# Nanobody mutations against ribosomal protein uS9

Target, small ribosomal subunit protein uS9: MKEVIDTVGRRKTSVARVFMSPGKGKIVVNKLPVEEYFKDEFKRSQALKPLAVAEKQNDFDITINVKGGGLTGQSGAVSLAIARALVEFDESIRAALRPDRLLTRDPRMVERKKYGKKKARKSFQFSKR

Starting nanobody (VHH): QVQLVETGGGLVQAGGSLRLSCATSGFTYRFYVEGWYRQAPGKERELVASIFFDGDIKYADSVKGRFTISRDNAKNTISLEMNSLKPDDTAVYYCNIRSILRPSDNNWGQGTQVTVSS

Co-folded model of the target and the binder:
């Protein structure tokens, strides 16, 4: 059974990769509980806001790898990656996640990375690098 | 215990206005979203408007431009000003407050009926 949705979010120089599967709301960031990684409640609330907006706070377990930038940029990158995962799970959630701040950032800072085609290599069956 | 008390529902003719209020008490968290939901008979409960702790506001497409949500922090009250009401706005309206950080902290009022007649 395929249960894992894999998305990427970017904010400034921060990059977050989210792996989301059905669950009960367990969230891990860089191998730490989310409250241990984002100790500042404001940054943690910003990172998790898409789940509250979509009303999916107890529906998934989420593993997050984030790197680059500071914690403020990282929290934004995580928010975007989660928002994209929610839309991939259920496209109707897209409307709930507008305005653009939850799904789209300044175009000059955001590269479209959704799986599929686009500037990304056509497939990973080409060699890895 | 968190308590939510809605007031302001009633019967109004199409094109009219109502203002709903929700008094909240008993919650202790800082990172929350407050909002109004509605449920018409035979339909699922749907979001009408929400306001986040950081000031972001969100409206359902069906009410944009007609409804305004606001918060009075001194009175712990959120309000929904409803203008240009349509028969399709007829529903029970529920106040909700929930924590962004603790999903189990999700609290609902008992609801207030809004009926819009043609």
């Amino acid at each position: 059974m395929k249960e894992v949705i894999d998305t990427v979010g970017r904010r400034k120089t921060s990059v977050a990769r989210v792996f989301m599967s059905p669950g009960k709301g367990k969230i891990v960031v860089n191998k730490l509980p989310v409250e241990e990684y984002f100790k500042d409640e404001f940054k943690r609330s910003q990172a998790l806001k898409p789940l509250a907006v979509a009303e999916k706070q107890n529906d998934f377990d989420i593993t997050i790898n984030v790197k680059g930038g500071g914690l403020t940029g990282q929290s934004g990158a995580v928010s975007l990656a989660i928002a994209r995962a929610l839309v991939e799970f259920d496209e109707s959630i897209r409307a709930a996640l507008r305005p653009d701040r939850l799904l789209t950032r300044d175009p000059r800072m955001v590269e479209r990375k959704k799986y599929g085609k686009k500037k990304a290599r056509k497939s990973f069956q080409f060699s890895k690098r | 215990q968190v308590q939510l008390v809605e007031t302001g529902g009633g019967l109004v003719q199409a094109g009219g206005s109502l203002r709903l209020s929700c008094a909240t008490s008993g919650f202790t968290y800082r990172f929350y979203v407050e909002g109004w939901y509605r449920q018409a008979p035979g339909k699922e409960r749907e979001l009408v408007a929400s306001i986040f702790f950081d000031g972001d506001i969100k409206y359902a497409d069906s009410v944009k431009g007609r409804f305004t949500i606001s918060r009075d922090n001194a009175k712990n009250t959120i309000s929904l000003e409803m203008n240009s009401l349509k028969p399709d706005d007829t529903a029970v309206y529920y106040c909700n407050i929930r924590s962004i950080l603790r999903p189990s902290d999700n609290n609902w009022g008992q609801g207030t009926q809004v009926t819009v007649s043609s």

The site centers on a helical stretch of the target from E41 to V53, the following loop with E55, Q57 and N58, and the area around A96. All three binder CDRs reach it, as does framework residue Y37. Numbering is sequential along each chain and follows no antibody scheme.

All structures, and every judgment that a mutation strengthens, weakens or maintains binding, come from computation rather than measurement. Each mutant is built on and compared with the template, the best design so far.

## Mutant 1

The binder changes D to S at position 56 and I to L at position 100. D56 forms a salt bridge with target K49, while I100 rests against target S45, L48 and A52 and makes a backbone hydrogen bond to Q57. The pair is predicted to destabilize the complex greatly. No reliable pose emerges; the lost charge or the altered branching could be responsible.

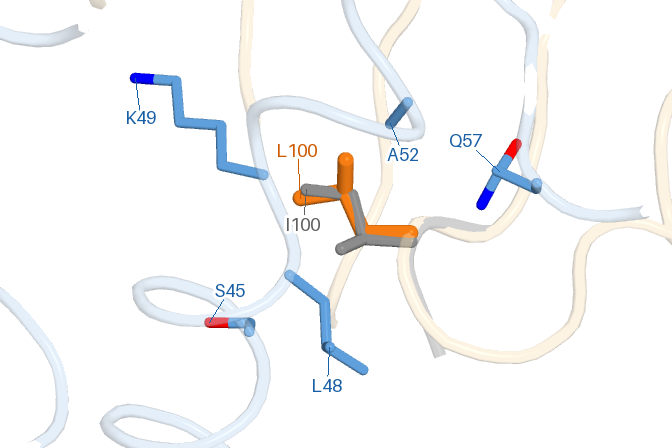
I to L at position 100, overlaid on the template pose near target L48 and A52, with the old side chain gray, the new orange and target residues blue. Only one of the repeated predictions is pictured each time, with dashes for its possible hydrogen bonds; some don't hold up in repeat predictions, and the text doesn't count them.

## Mutant 2

Binder F53 touches target F42 and S45, and binder D54 bonds with target Q46 and K49. Changing F to M at position 53 and D to Y at position 54 is predicted to destabilize the complex severely. The binder cannot be placed with confidence, perhaps because a bulky neutral ring replaces a salt-bridging acid.

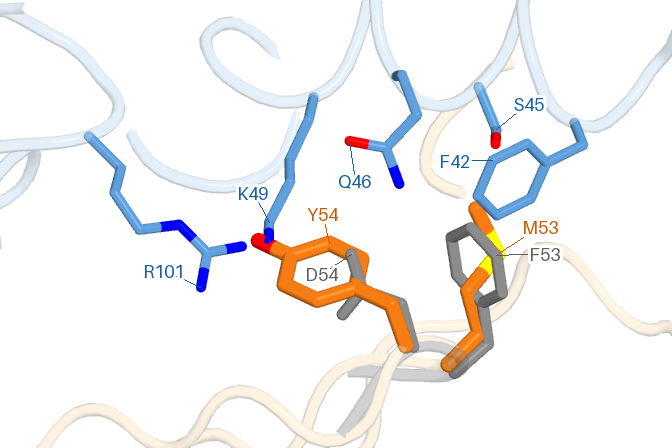
F to M at position 53 and D to Y at position 54, overlaid on the template pose near target F42, Q46 and K49.

## Mutant 3

F to L at position 31 accompanies D to N at position 54. The original ring lies against target E41, F42 and S45, and the acid pairs with target K49. A large destabilization is predicted, with no dependable pose. Asparagine keeps roughly the shape of aspartate, so charge may matter, though losing the ring could also explain it.

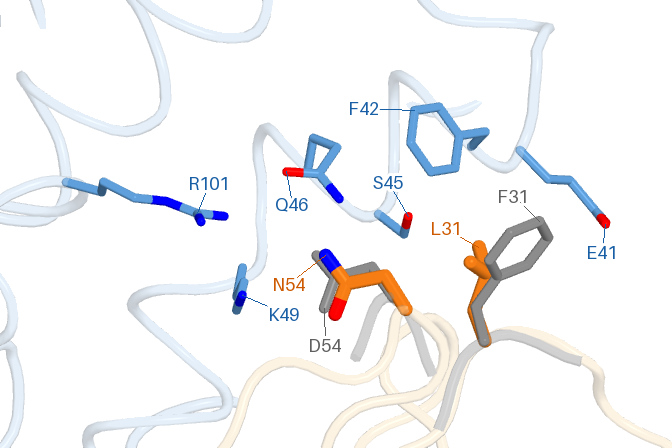
F to L at position 31 and D to N at position 54, overlaid on the template pose near target E41, F42 and K49.

## Mutant 4

CDR3 changes S to R at position 99 and P to L at position 103. The serine's backbone bonds to target Q57, and the proline touches target Q57 and N58. This is predicted to destabilize the complex sharply. The new contacts are uncertain, but added bulk and the loss of proline's rigidity may reshape the loop.

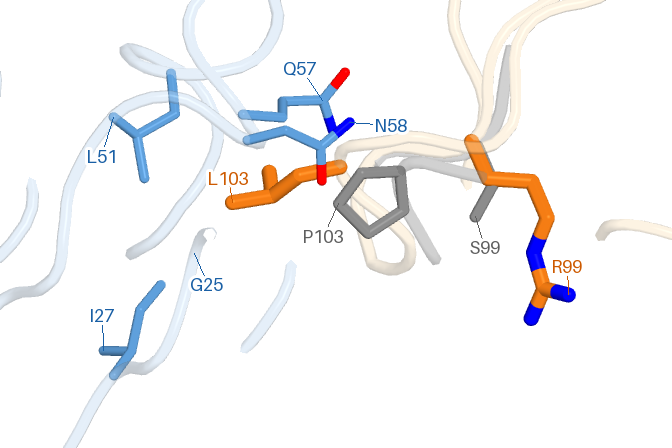
S to R at position 99 and P to L at position 103, overlaid on the template pose near target Q57 and N58.

## Mutant 5

The mutations are F to Y at positions 31 and 53, whose rings together cover target E41, F42 and S45. They are predicted to stabilize the complex, and both enter the template. Y31 keeps the same packing, Y53 hydrogen bonds to target S45 and Q46, and binder R98 gains a bond to target Q57. Tyrosine probably suits this partly polar helix by offering both a ring and a hydroxyl.

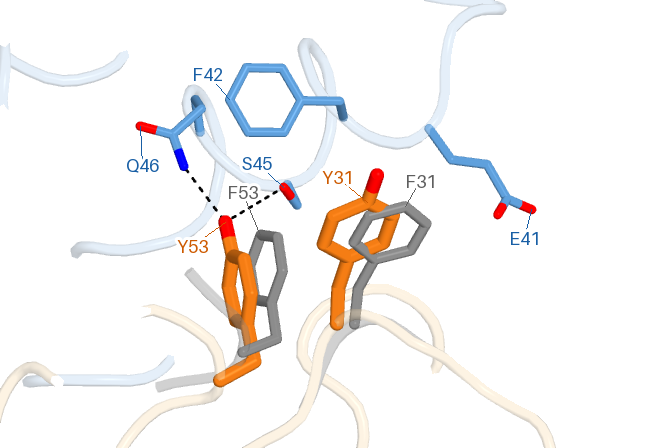
F to Y at positions 31 and 53, with target E41, F42, S45 and Q46.

## Mutant 6

This mutant combines K to E at position 58 with R to M at position 98. The lysine bonds to the backbone of target A96, the arginine to target Q57 and the backbone of A52. The complex is predicted to be strongly destabilized, and no convincing pose is found. A plausible cause is that neither new side chain can donate those hydrogen bonds.

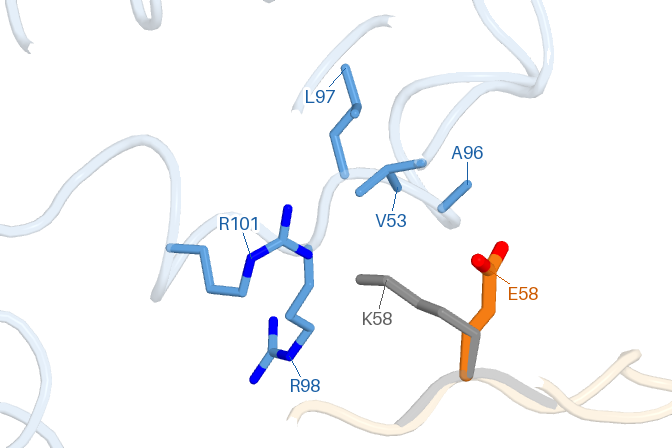
K to E at position 58, overlaid on the template pose near target V53 and A96.

## Mutant 7

R to N at position 98 and I to L at position 100 alter two residues that both contact target A52 and Q57. The prediction is a large destabilization, without a trustworthy pose. Asparagine may lack arginine's reach, although leucine, shared with mutant 1, is also suspect.

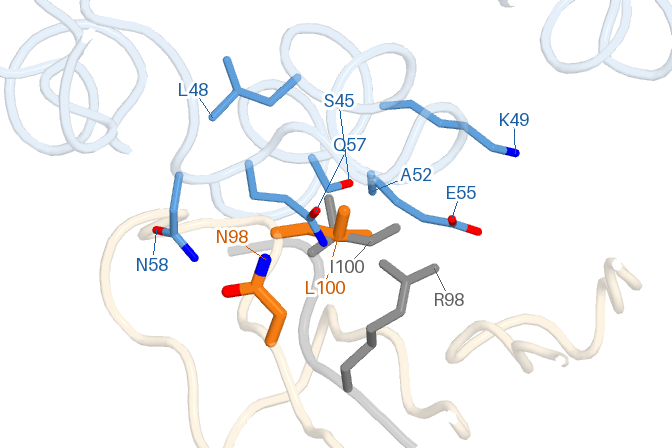
R to N at position 98 and I to L at position 100, with target L48, A52 and Q57.

## Mutant 8

The binder swaps K to R at position 58, which contacts target A96, and R to K at position 102, which has no lasting contact. The swaps are predicted to stabilize the complex and are carried forward. R58 keeps the bond to the target A96 backbone, touches target V53 and forms a salt bridge with target D100. Binder K102 still has no steady partner, so the longer reach at 58 is the likelier cause.

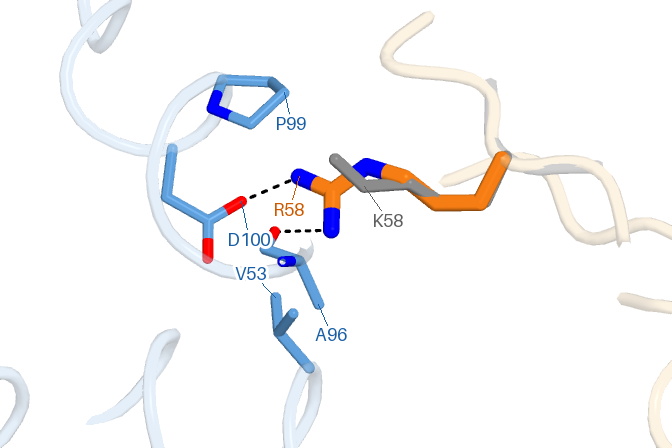
K to R at position 58 near target V53, A96 and D100, with the old binder overlaid on the new pose.

## Mutant 9

S to L at position 99 comes with P to K at position 103. Both old residues contact target Q57, and the proline also meets target N58. The pair is predicted to destabilize the complex greatly. L99 keeps its backbone bond, K103 touches only target N58, and binder R98 gains contact with target E55. Binder I100, however, loses target L48, A52 and Q57, suggesting that its neighbors help position it.

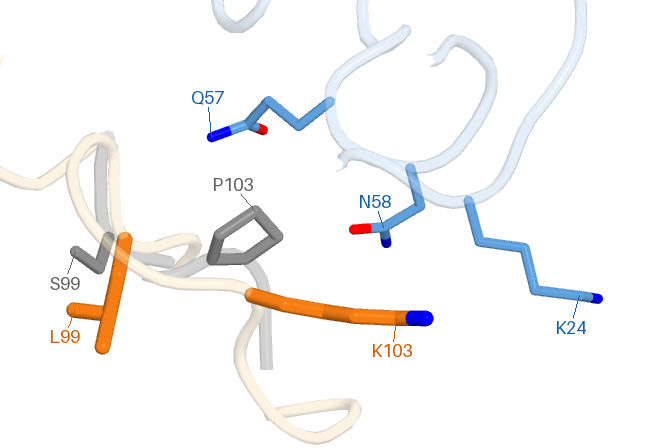
S to L at position 99 and P to K at position 103, with target K24, Q57 and N58.

## Mutant 10

Binder D54 pairs with target K49, and binder I100 sits against target S45, L48 and A52. Mutating D to N at position 54 and I to K at position 100 is predicted to destabilize the complex severely. No pose is credible. Removing an acid and adding a positive charge near target K49 could both be costly.

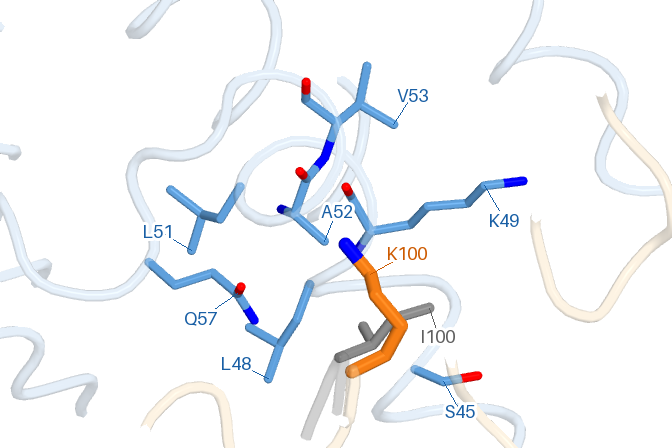
I to K at position 100, overlaid on the template pose near target L48, K49 and A52.

## Mutant 11

Here R to Y at position 58 joins S to L at position 99. The arginine engages target V53, A96 and D100, and the serine target Q57. Strong destabilization is predicted, leaving the binder's placement unresolved. Tyrosine cannot form the salt bridge, and leucine may disturb CDR3, as suspected in mutant 9.

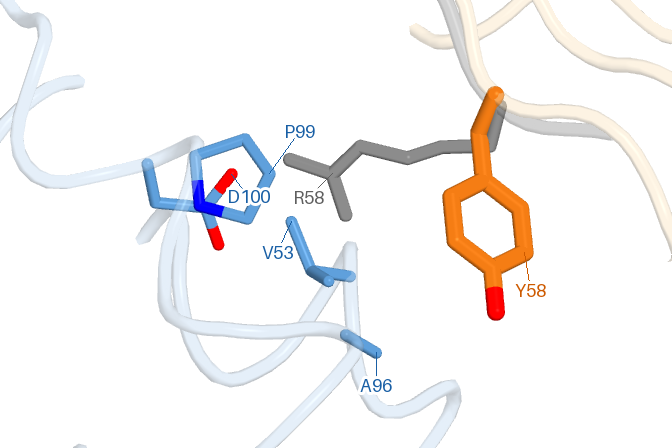
R to Y at position 58, overlaid on the template pose near target V53, A96 and D100.

## Mutant 12

I to T at position 100 and L to Y at position 101 change the packing on the helix, where isoleucine meets target S45, L48 and A52 and leucine meets E41, R44 and S45. This is predicted to destabilize the complex. T100 and Y101 add hydrogen bonds to target S45 and E41 respectively, but contact with L48 disappears. The new bonds may not repay the lost hydrophobic packing.

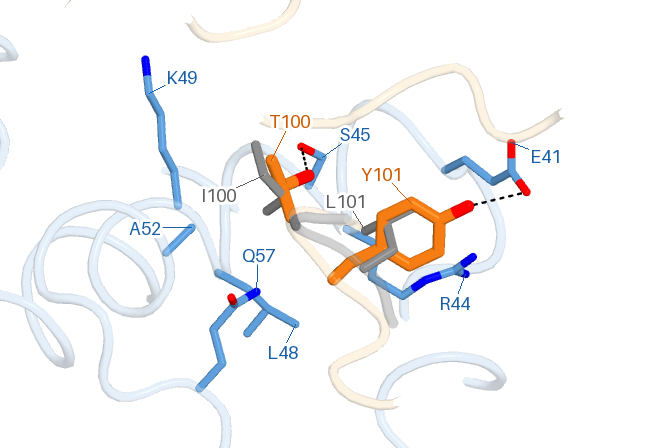
I to T at position 100 and L to Y at position 101, with target E41, S45 and L48.

## Mutant 13

The mutations are S to N at position 99, whose backbone bonds to target Q57, and L to T at position 101, which touches target E41, R44 and S45. Together they are predicted to stabilize the complex, and the template takes both. N99 keeps the bond and T101 retains target R44 and S45. Binder F52 gains target A52, while Y53 loses its bond to target S45 and P103 its contact with target N58. These contacts do not clearly explain the gain.

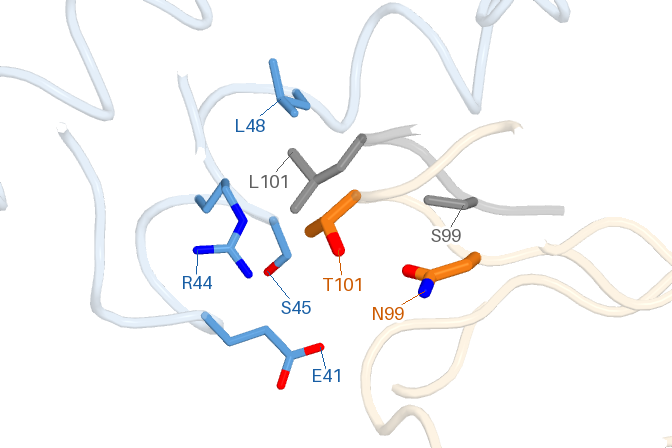
S to N at position 99 and L to T at position 101, with target E41, R44 and S45.

## Mutant 14

R to N at position 58 is paired with N to D at position 99. The former residue contacts target V53, A96 and D100, the latter target Q57. Predicted stability is about unchanged, so the template stays. Binder N58 hardly reaches the arginine's partners, and D99 keeps its bond but lies near the like-charged target E41. Binder I100 and P103 release target Q57, while K102, P103 and S104 gain target Q57, G25 and N58 respectively. This CDR3 rearrangement may offset the losses.

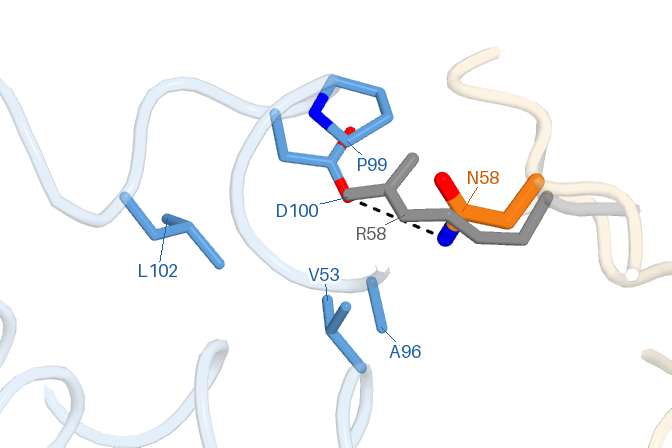
R to N at position 58, with target V53, A96 and D100.

## Mutant 15

R to N at position 58 now comes with R to T at position 30. Binder R58 bridges to target D100, whereas R30 only grazes target E41. The combination is predicted to destabilize the complex. T30 remains peripheral and binder N58 makes little contact, so losing the arginine at 58 is the probable cause.

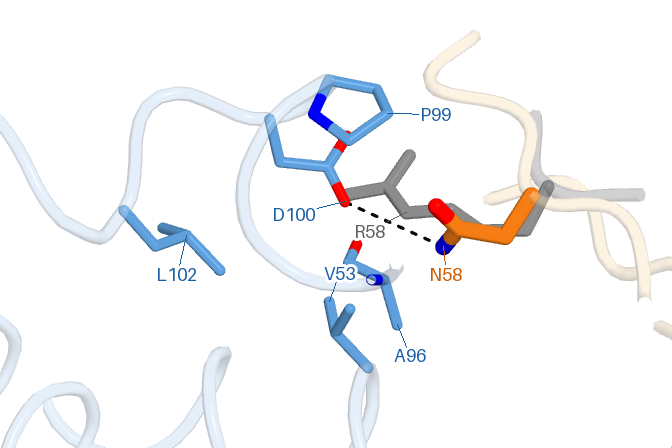
R to N at position 58, beside target V53, A96 and D100.

## Mutant 16

Y to F at position 53 removes the hydroxyl bonded to target Q46, and R to N at position 58 replaces the partner of target V53, A96 and D100. Destabilization is predicted. The pose shifts, with F53 against target F42 and binder N58 only brushing target V53 and A96. Losing polar anchors on both helices may let the binder slide.

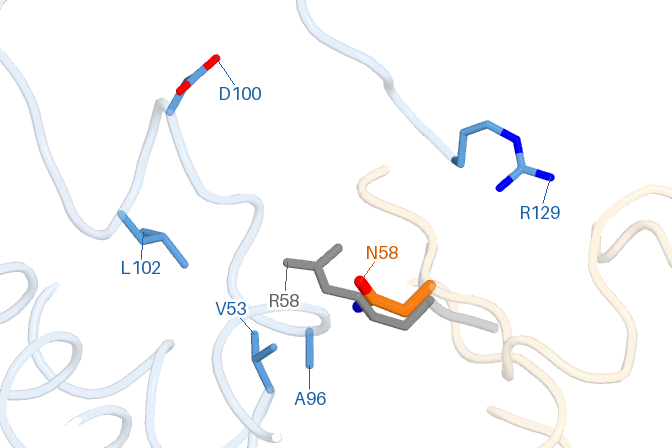
R to N at position 58, with target V53, A96, D100 and R129.

## What the predictions favor

The best design overall is mutant 13: QVQLVETGGGLVQAGGSLRLSCATSGFTYRYYVEGWYRQAPGKERELVASIFYDGDIRYADSVKGRFTISRDNAKNTISLEMNSLKPDDTAVYYCNIRNITKPSDNNWGQGTQVTVSS

It carries Y31, Y53, R58, N99, T101 and K102. Together these mutations are predicted to stabilize the complex greatly relative to the start, though the modelled interface is only moderately confident.

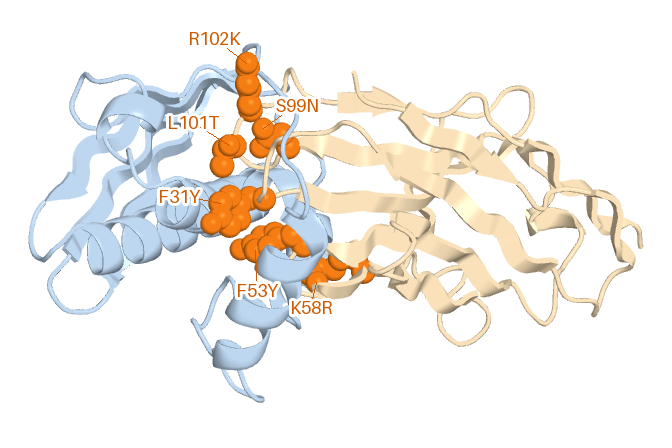
The whole final complex, with the target pale blue, the binder pale orange and side chains that differ from the start as orange spheres.

Because mutations come in pairs, preferences at single positions are inferences. Along the target's main helix, the predictions favor aromatic binder residues Y31, F52 and Y53, with acids at 54 and 56 facing target K49. They favor arginine at binder position 58 to reach target A96 and D100, and at 98 to bond with target A52 and Q57. The rest of CDR3 fares best with isoleucine at 100, compact polar residues at 99 and 101, and proline at 103.

The predictions argue against neutralizing the CDR2 acids, shortening either arginine, placing leucine or arginine at 99, or replacing binder I100, even with leucine.